Researcher: The target is a Toprim domain-containing protein from Novosphingobium, possibly just one domain of it: MGDPRGSVVQLGAPASDTMNLAEGFEDAESAIVLNNLSGCAAVCGVERYASIFIPDHVRRVVIYSQHGRAAADAIERGSENLTANGRALEIVSPPPRCDWNDALMAKLKARA

The starting nanobody, numbered sequentially along its chain, is: QVQLVESGGGLVQAGDSLRLSCAASGLTISKYVMGWFRQAPGREREFVASIYKNIIHTYGTDSVKGRFAISRDNAKNTMYLQMNSLKPEDTAVYYCAAKRYSNFDDDYDYWGQGTQVTVSS

Modelled complex:
Amino acid sequence: MGDPRGSVVQLGAPASDTMNLAEGFEDAESAIVLNNLSGCAAVCGVERYASIFIPDHVRRVVIYSQHGRAAADAIERGSENLTANGRALEIVSPPPRCDWNDALMAKLKARA
Amino acid sequence: QVQLVESGGGLVQAGDSLRLSCAASGLTISKYVMGWFRQAPGREREFVASIYKNIIHTYGTDSVKGRFAISRDNAKNTMYLQMNSLKPEDTAVYYCAAKRYSNFDDDYDYWGQGTQVTVSS
């Protein structure tokens, strides 16, 4: 088995008891900037919420999710894994009708 | 048959905290997506937060982030919205709502009558 199953790609520093997740690298970077996070991990495919490894010390999972049925359905399918051991799960969405990158670009333009 | 009843609204000053309750009958809140919405005069109703099992959903860039927290008590069949650091712009009628499926884009099926929150400066 050459590919690590359950692995995520961490951007920035992990929080101590919270695991911040996003679908892809761009989403994770935008979420970090917009929400002043220490870090966020990309799962590299929403289907992987069901199989990613979450360390035992993590008590809260926060997903910075895109809008849309595909993302919502994938989180629902993965929710048993994400909430295992009584973990709390929070889903944070960008404003309606935009993705995390749109929200970041809009914020940067408003400051310019 | 299904009834959602909000309570806990009122007139408060800016900076105050308030906890809203939504008592449900005719459905078991642990089996539903339960949500809070609000509507200020002349504005469209907006999503505040929802809870389904141990899953909380919010908007990350809205003006209530970090100030409001949704919770529930399954034994009392009641959902709550804790509102801290209230601002005059939080003035609105707050509604609780319920839907059976957790798809974030689906409409809510059941609605309460609403409770007025007024925040004076």
């Amino acid at each position: 088995m050459g590919d690590p199953r359950g692995s995520v790609v961490q951007l920035g520093a992990p929080a101590s008891d919270t695991m911040n997740l996003a679908e892809g690298f761009e989403d994770a970077e935008s979420a970090i900037v917009l929400n002043n996070l220490s870090g966020c991990a990309a799962v590299c495919g929403v289907e992987r919420y069901a199989s990613i490894f979450i360390p035992d010390h993590v008590r809260r999972v926060v997903i910075y999710s895109q809008h849309g049925r595909a993302a919502a359905d994938a989180i629902e399918r993965g929710s048993e894994n994400l909430t295992a051991n009584g973990r709390a799960l929070e889903i944070v969405s960008p404003p309606p009708r935009c993705d995390w990158n749109d929200a970041l670009m809009a914020k940067l333009k408003a400051r310019a | 048959q299904v009834q959602l009843v909000e309570s806990g609204g009122g007139l408060v000053q800016a900076g105050d905290s308030l906890r809203l309750s939504c008592a449900a009958s005719g459905l078991t809140i642990s089996k539903y997506v339960m949500g809070w919405f609000r509507q200020a005069p002349g504005r469209e109703r907006e999503f505040v937060a929802s809870i389904y099992k141990n899953i909380i959903h919010t908007y990350g860039t809205d003006s209530v982030k970090g100030r409001f927290a949704i919770s529930r008590d399954n034994a009392k069949n009641t959902m709550y919205l804790q509102m801290n650091s209230l601002k005059p712009e939080d003035t609105a009628v707050y509604y609780c709502a319920a839907k059976r499926y957790s798809n974030f884009d689906d409409d809510y099926d059941y609605w309460g009558q609403g409770t007025q929150v007024t925040v004076s400066s």

Modeller: All structures and mutation effects here are inferred from computer predictions, with nothing measured.

Researcher: What does p.Asn54Leu/p.Thr58Ile do in the binder's CDR2?

Modeller: It is predicted to destabilize the complex, so the starting design remains the current lead. Both positions keep their backbone hydrogen bonds to a target strand, 54 with Leu89 and 58 with Ile91 and Ser93. Leu54 adds packing against the target's Thr83 and Gly86, and Ile58 against Glu90 and Val92. However, binder Phe104 leaves target Ala72, and binder Lys65 trades a hydrogen bond for packing. Extra nonpolar contact is evidently not enough.

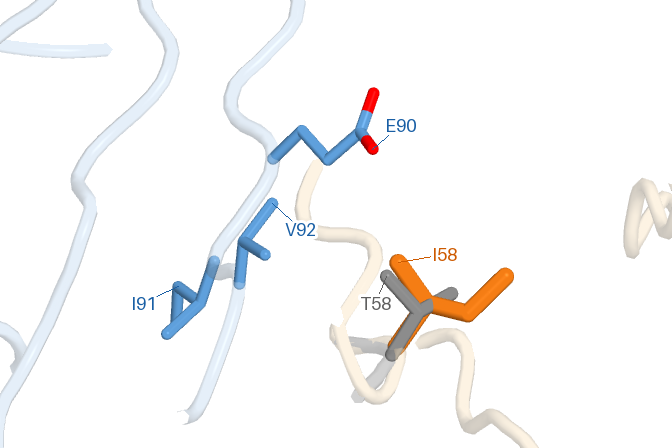
The p.Thr58Ile site beside target Glu90, Ile91 and Val92, with the old side chain gray, the new one orange and target residues blue. The close-ups each come from a single predicted structure, whose polar contacts are dashed; the text follows the consensus of the predictions, so the two can differ.

Researcher: And p.Ile55Asn/p.Asp105Tyr?

Modeller: The modelled interface deteriorates sharply, and the variant cannot be placed reliably. Binder Ile55 had rested on target Leu89 and Ile91, a greasy surface that probably suits polar asparagine poorly. Asp105, in CDR3, had only grazed target Gly68. That makes position 55 the likelier cause, though the pair cannot be separated.

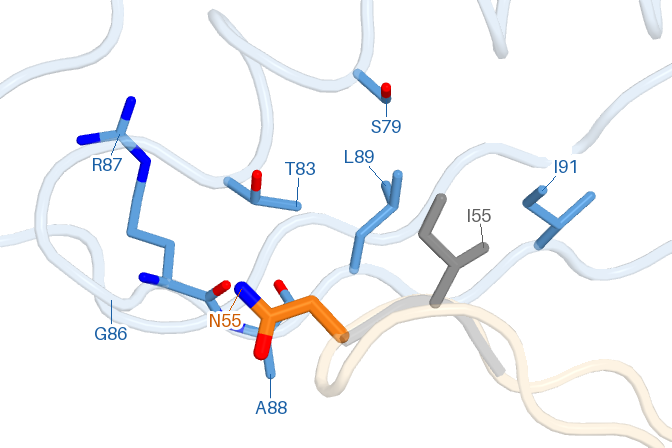
The p.Ile55Asn variant laid onto the earlier pose, near target Ser79, Leu89 and Ile91.

Researcher: What about p.Thr58Ser/p.Tyr59Ser?

Modeller: This pair is expected to enhance affinity and becomes the current lead. Ser58 preserves the backbone pairing. Tyr59 had lain against target His67, Ser93 and Pro96, whereas Ser59 just brushes Ser93. Binder Asn54 and Lys65 gain hydrogen bonds to the target backbone at Arg87 and Leu34, while other contacts go, including binder Ile55 with target Ile91. Smaller side chains may let the strands settle together, but the contacts offer no clear explanation.

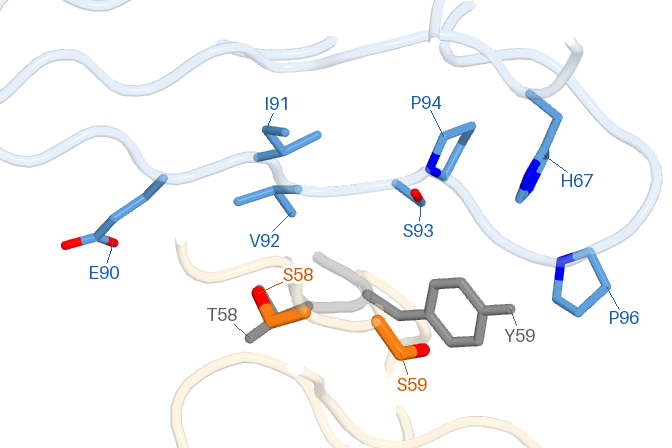
The p.Thr58Ser/p.Tyr59Ser sites with target His67, Ser93, Pro96 and their neighbors.

Researcher: How does p.Asn54Trp/p.Ser59His compare with that?

Modeller: It is predicted to be deleterious and is dropped. Trp54 retains the backbone bond to target Leu89 but loses asparagine's contact with Thr83 and its hydrogen bond to the Arg87 backbone. His59 puts a ring back against target Ser93 and Pro96. Either the lost polar contact or the added bulk could be responsible.

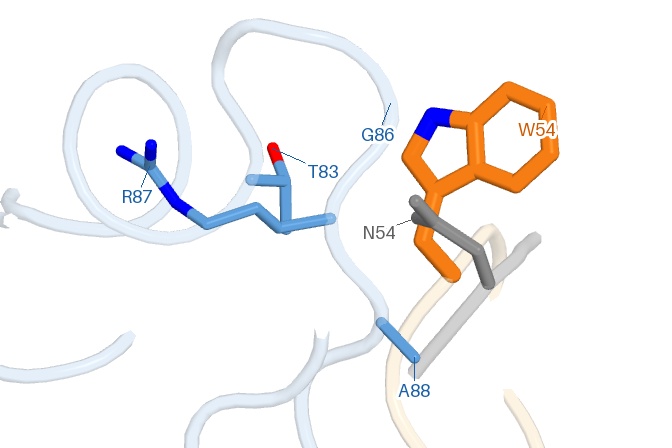
The p.Asn54Trp site near target Thr83, Gly86, Arg87 and Ala88.

Researcher: Does something as conservative as p.Ile55Leu matter?

Modeller: Yes, it is expected to reduce affinity, so Ile55 stays. Leucine touches both Leu89 and Ile91 of the target, where isoleucine in the current lead reaches only Leu89, so the contacts do not account for the result. Isoleucine's branching close to the backbone may suit an extended strand better than leucine's shape does.

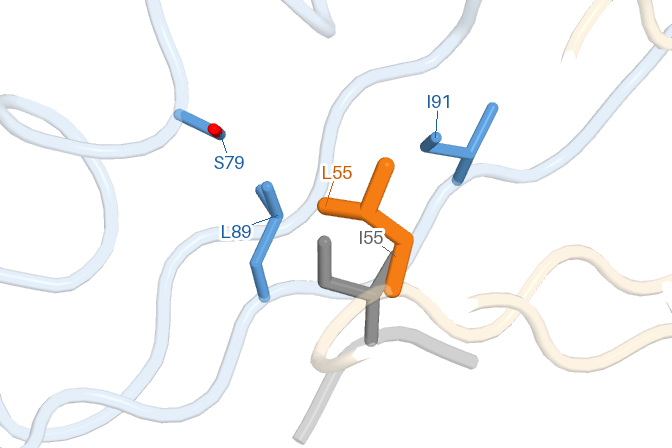
The p.Ile55Leu site with target Ser79, Leu89 and Ile91.

Researcher: Next is p.Ile55Pro/p.Tyr101Asn.

Modeller: That is predicted to destabilize the complex severely, leaving no trustworthy pose. Proline replaces the binder side chain resting on target Leu89, and its rigid ring could distort the neighboring backbone pairing. In CDR3, Tyr101 had packed against and hydrogen-bonded to target Glu76 in the starting design, and asparagine is much shorter. Either mutation could do the damage.

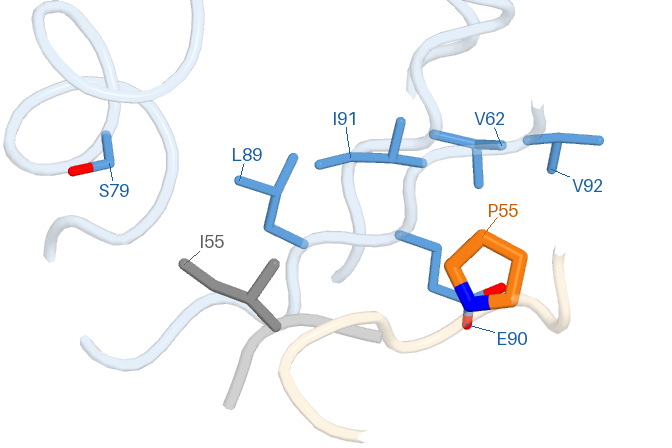
The p.Ile55Pro variant laid onto the earlier pose, beside target Leu89, Glu90 and Ile91.

Researcher: What happens with p.Ser102Phe in CDR3?

Modeller: The modelled interface improves greatly, making this the current lead. Ser102 had no lasting contact, but the phenylalanine ring lies against Ala72 and Glu76 on a target helix and Ile91 on the strand. It probably buries a largely nonpolar patch that serine cannot cover. The pose shifts too: binder Tyr52 hydrogen-bonds to Glu76, Ile55 regains Ile91, and His57 packs against Ser93. Binder Asn54 gives up its bonds to target Arg87 and Leu89, so those appear dispensable. As a lone mutation, Phe102 can take the credit.

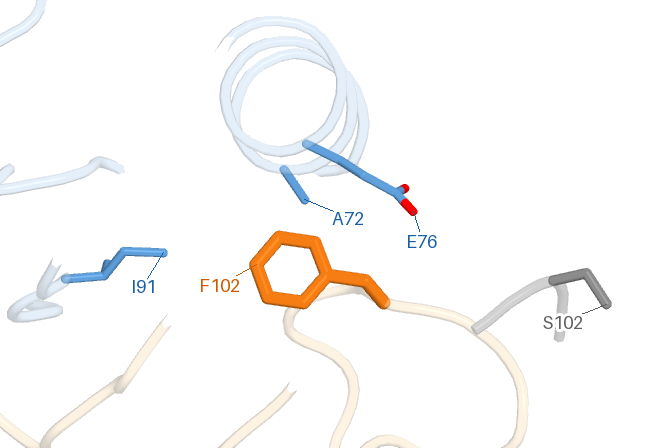
The p.Ser102Phe site with target Ala72, Glu76 and Ile91, the old binder laid onto the new pose.

Researcher: And p.Tyr52Val/p.Ile55Leu on that background?

Modeller: A large reduction in affinity is expected. Binder Tyr52 had both leaned on target Glu76 and hydrogen-bonded to it, while short, nonpolar valine does neither. Leu55 keeps the contacts with target Leu89 and Ile91. Leucine was already unfavorable alone, so the lost tyrosine may explain only part of the decline.

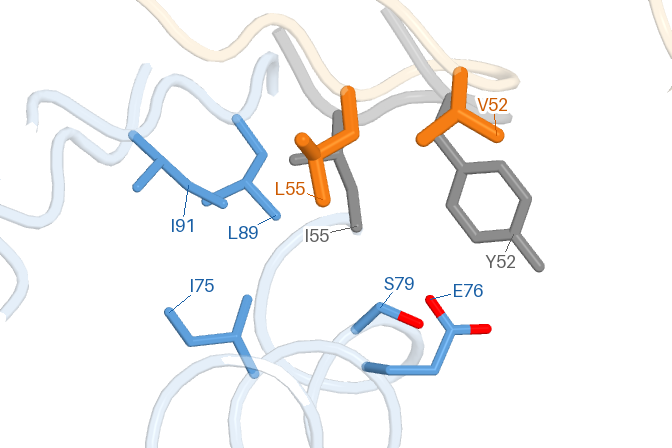
The p.Tyr52Val/p.Ile55Leu sites with target Glu76, Leu89, Ile91 and nearby residues.

Researcher: What does the round with p.Phe102Ser/p.Phe104Tyr show?

Modeller: The pair is predicted to be strongly deleterious. Ser102 surrenders the ring's contacts with target Ala72, Glu76 and Ile91. Phe104 had nestled among target His67, Ala71, Ala72 and Ile91, but Tyr104 finds no stable contact. The pose moves, and binder Tyr52 loses its bond to Glu76. A hydroxyl may be awkward to bury there, although undoing Phe102 could be explanation enough.

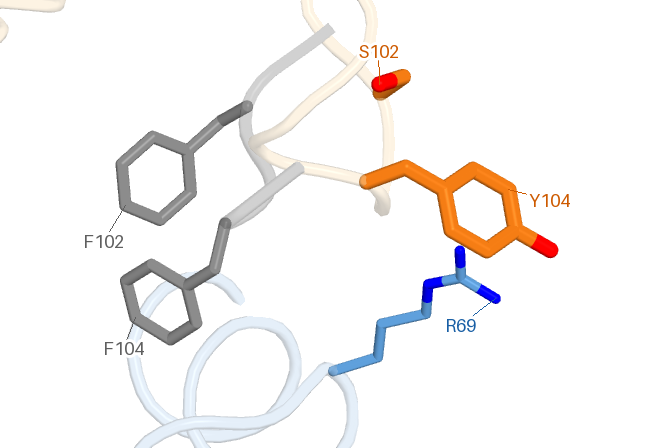
The p.Phe102Ser/p.Phe104Tyr sites with target Arg69, the old binder laid onto the new pose.

Researcher: Back in CDR2, how does p.Ile56Tyr/p.His57Phe fare?

Modeller: The modelled interface deteriorates, and the current lead stands. Tyr56 maintains the backbone bonds to target Leu89 and Ile91 and adds contact with Glu90. Phe57 still meets Ile91 but, having no polar side-chain atoms, loses histidine's hydrogen bond to Ser93, along with the packing there. Binder Phe102 also slips off Ile91. These losses plausibly outweigh the new contact.

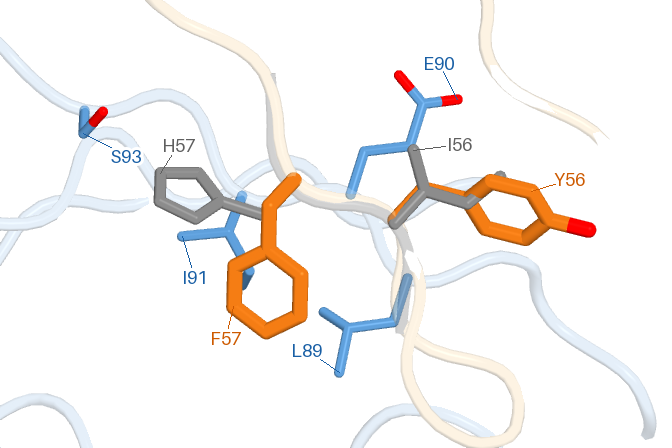
The p.Ile56Tyr/p.His57Phe sites along target Leu89, Glu90, Ile91 and Ser93.

Researcher: What about p.Tyr52Gln/p.Phe104Val?

Modeller: Together they are predicted to destabilize the complex greatly. Gln52 could in principle hydrogen-bond to target Glu76, yet it makes no persistent contact. Val104 loses everything the ring had touched, and binder Phe102 comes away from target Ala72. The aromatic residues seem to support one another, though this round cannot apportion the loss.

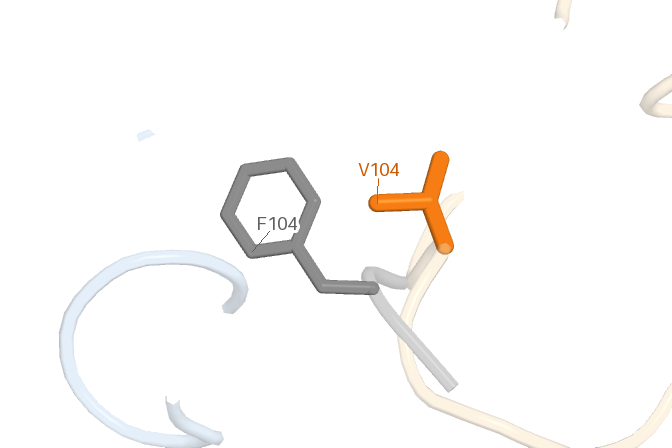
The p.Phe104Val site, the old binder laid onto the new pose, with no target residue near enough to draw.

Researcher: And p.His57Arg/p.Ser58Trp?

Modeller: This is predicted to be beneficial and is carried forward as the current lead. Arg57 keeps the packing on target Ile91 and the hydrogen bond to Ser93. Trp58 holds the backbone pairing and adds a hydrogen bond to target Glu90, for which its ring NH is a suitable donor. The binder's framework Lys65 now forms a salt bridge with Glu90 and touches Val92, and its Phe104 reaches target Ser65. The costs include binder Asp62's salt bridge to target Lys107 and Phe102's contact with Ile91. Engaging Glu90 may drive the gain, but neither mutation is isolated.

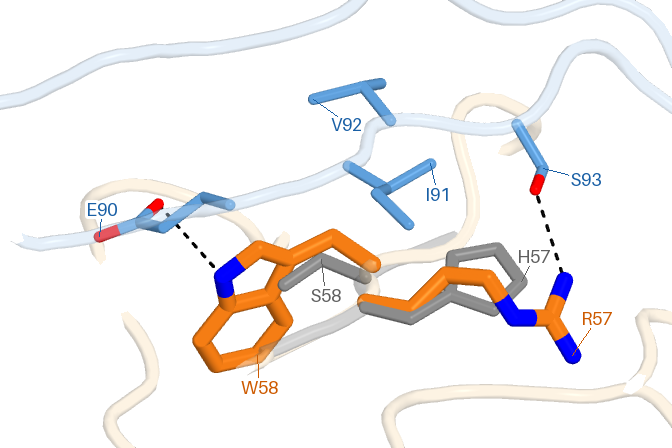
The p.His57Arg/p.Ser58Trp sites with target Glu90, Ile91, Val92 and Ser93.

Researcher: What comes of p.Asn54Gln/p.Ile55Met?

Modeller: The pair is predicted to be neutral and is not adopted. Gln54 touches and hydrogen-bonds to target Thr83, as asparagine does in the current lead. Met55 covers target Ser79, Leu89 and Ile91 like isoleucine, and extends to Glu76. Keeping an amide and a nonpolar side chain seems adequate here. Methionine is unbranched, so branching cannot be a strict requirement at 55.

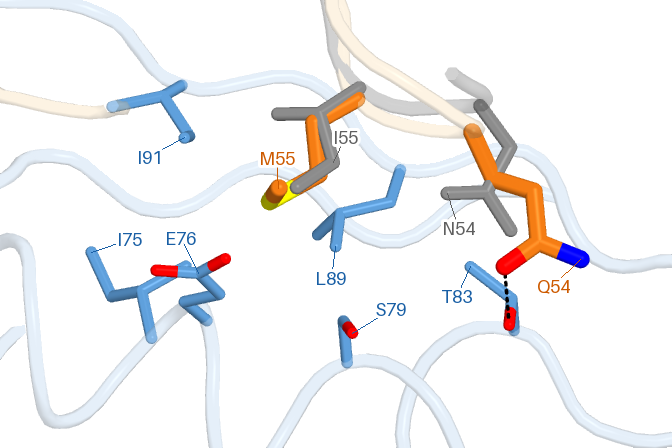
The p.Asn54Gln/p.Ile55Met sites with target Glu76, Ser79, Thr83, Leu89 and Ile91.

Researcher: What about p.Arg57Tyr by itself?

Modeller: It is expected to reduce affinity sharply, so Arg57 remains. Tyrosine preserves the contact with target Ile91 and the hydrogen bond to Ser93, and even adds packing on Ser93. Nothing in those contacts explains the decline. Arginine's charge or flexibility may matter, or a six-membered ring may fit less well than histidine's smaller one, which would also agree with the Phe57 variant.

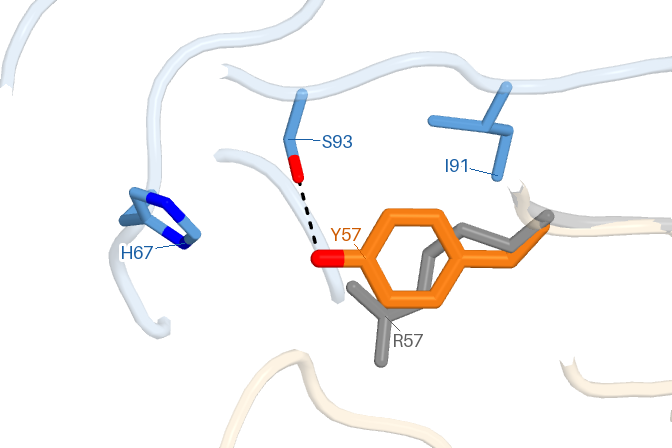
The p.Arg57Tyr site with target His67, Ile91 and Ser93.

Researcher: How does p.Ile56Thr/p.Arg100Glu do?

Modeller: The modelled interface is essentially unchanged in quality, and the current lead is kept. Thr56 makes the same backbone bonds to target Leu89 and Ile91, and it shares isoleucine's strand-friendly branching. Binder position 100 in CDR3 has no consistent contact with either charge. Binder Lys65 loses its salt bridge to target Glu90, which suggests that bridge is not essential.

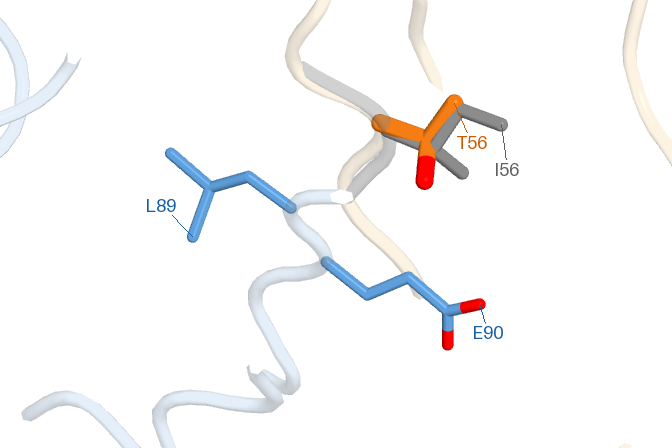
The p.Ile56Thr site beside target Leu89 and Glu90.

Researcher: And p.Ile56Leu/p.Phe102Leu?

Modeller: These mutations are predicted to destabilize the complex and are not kept. Leu56 retains the backbone pairing and adds contact with target Glu90. Leu102 only skims target Ala72, Asp73 and Glu76, where phenylalanine had sat firmly on Ala72 and Glu76. Binder Phe104 trades target Ser65 and His67 for Ile75, and binder Lys53 gains a salt bridge to Glu76. Leucine probably covers the helix less well than a flat ring, though position 56 may contribute.

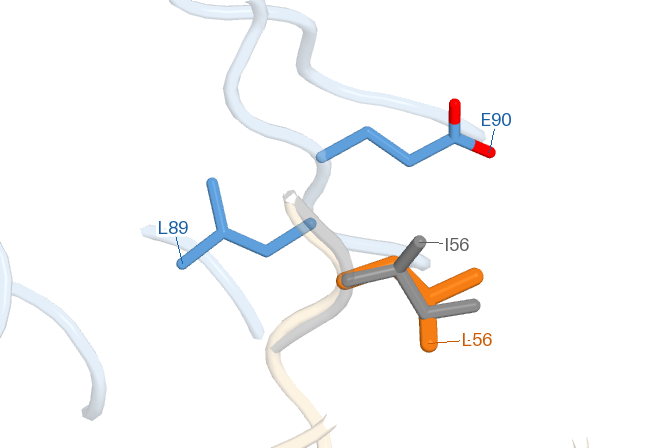
The p.Ile56Leu site beside target Leu89 and Glu90.

Researcher: Which design is best overall?

Modeller: The one carrying p.His57Arg/p.Thr58Trp/p.Tyr59Ser/p.Ser102Phe relative to the start. It is predicted to be far better than the starting nanobody, with a confidently modelled interface. Its sequence is: QVQLVESGGGLVQAGDSLRLSCAASGLTISKYVMGWFRQAPGREREFVASIYKNIIRWSGTDSVKGRFAISRDNAKNTMYLQMNSLKPEDTAVYYCAAKRYFNFDDDYDYWGQGTQVTVSS

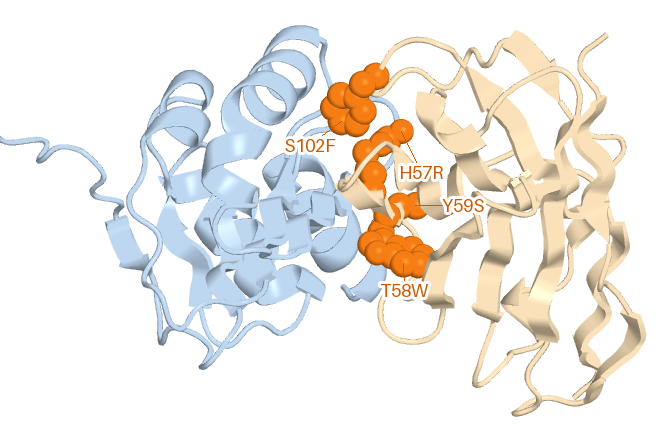
The whole final complex, with the target pale blue, the binder pale orange and side chains that differ from the start as orange spheres.

Researcher: So what does this target want from a binder?

Modeller: The predictions favor backbone pairing with the target strand from Leu89 to Ser93, through binder positions 56, 58 and 60, combined with aromatic cover of the adjacent helix. Phe102 on target Ala72 and Glu76 has the clearest support. Beside it, Phe104 fills the site around target His67, Ala71, Ala72 and Ile91, and Tyr52 hydrogen-bonds to Glu76.

Along CDR2, they favor an amide at 54 facing target Thr83, isoleucine or perhaps methionine at 55 over Leu89 and Ile91, and isoleucine or threonine at 56. Arginine at 57 bonds to target Ser93, tryptophan at 58 to Glu90, and a small serine suffices at 59.

They disfavor leucine at 55 and tyrosine at 57. With less certainty, because the mutations came in pairs, they also argue against asparagine or proline at 55, bulky nonpolar residues at 54, and replacing the rings at 52 and 104. Shrinking Phe102 is disfavored too, and extra contacts alone are no guarantee of better predicted affinity.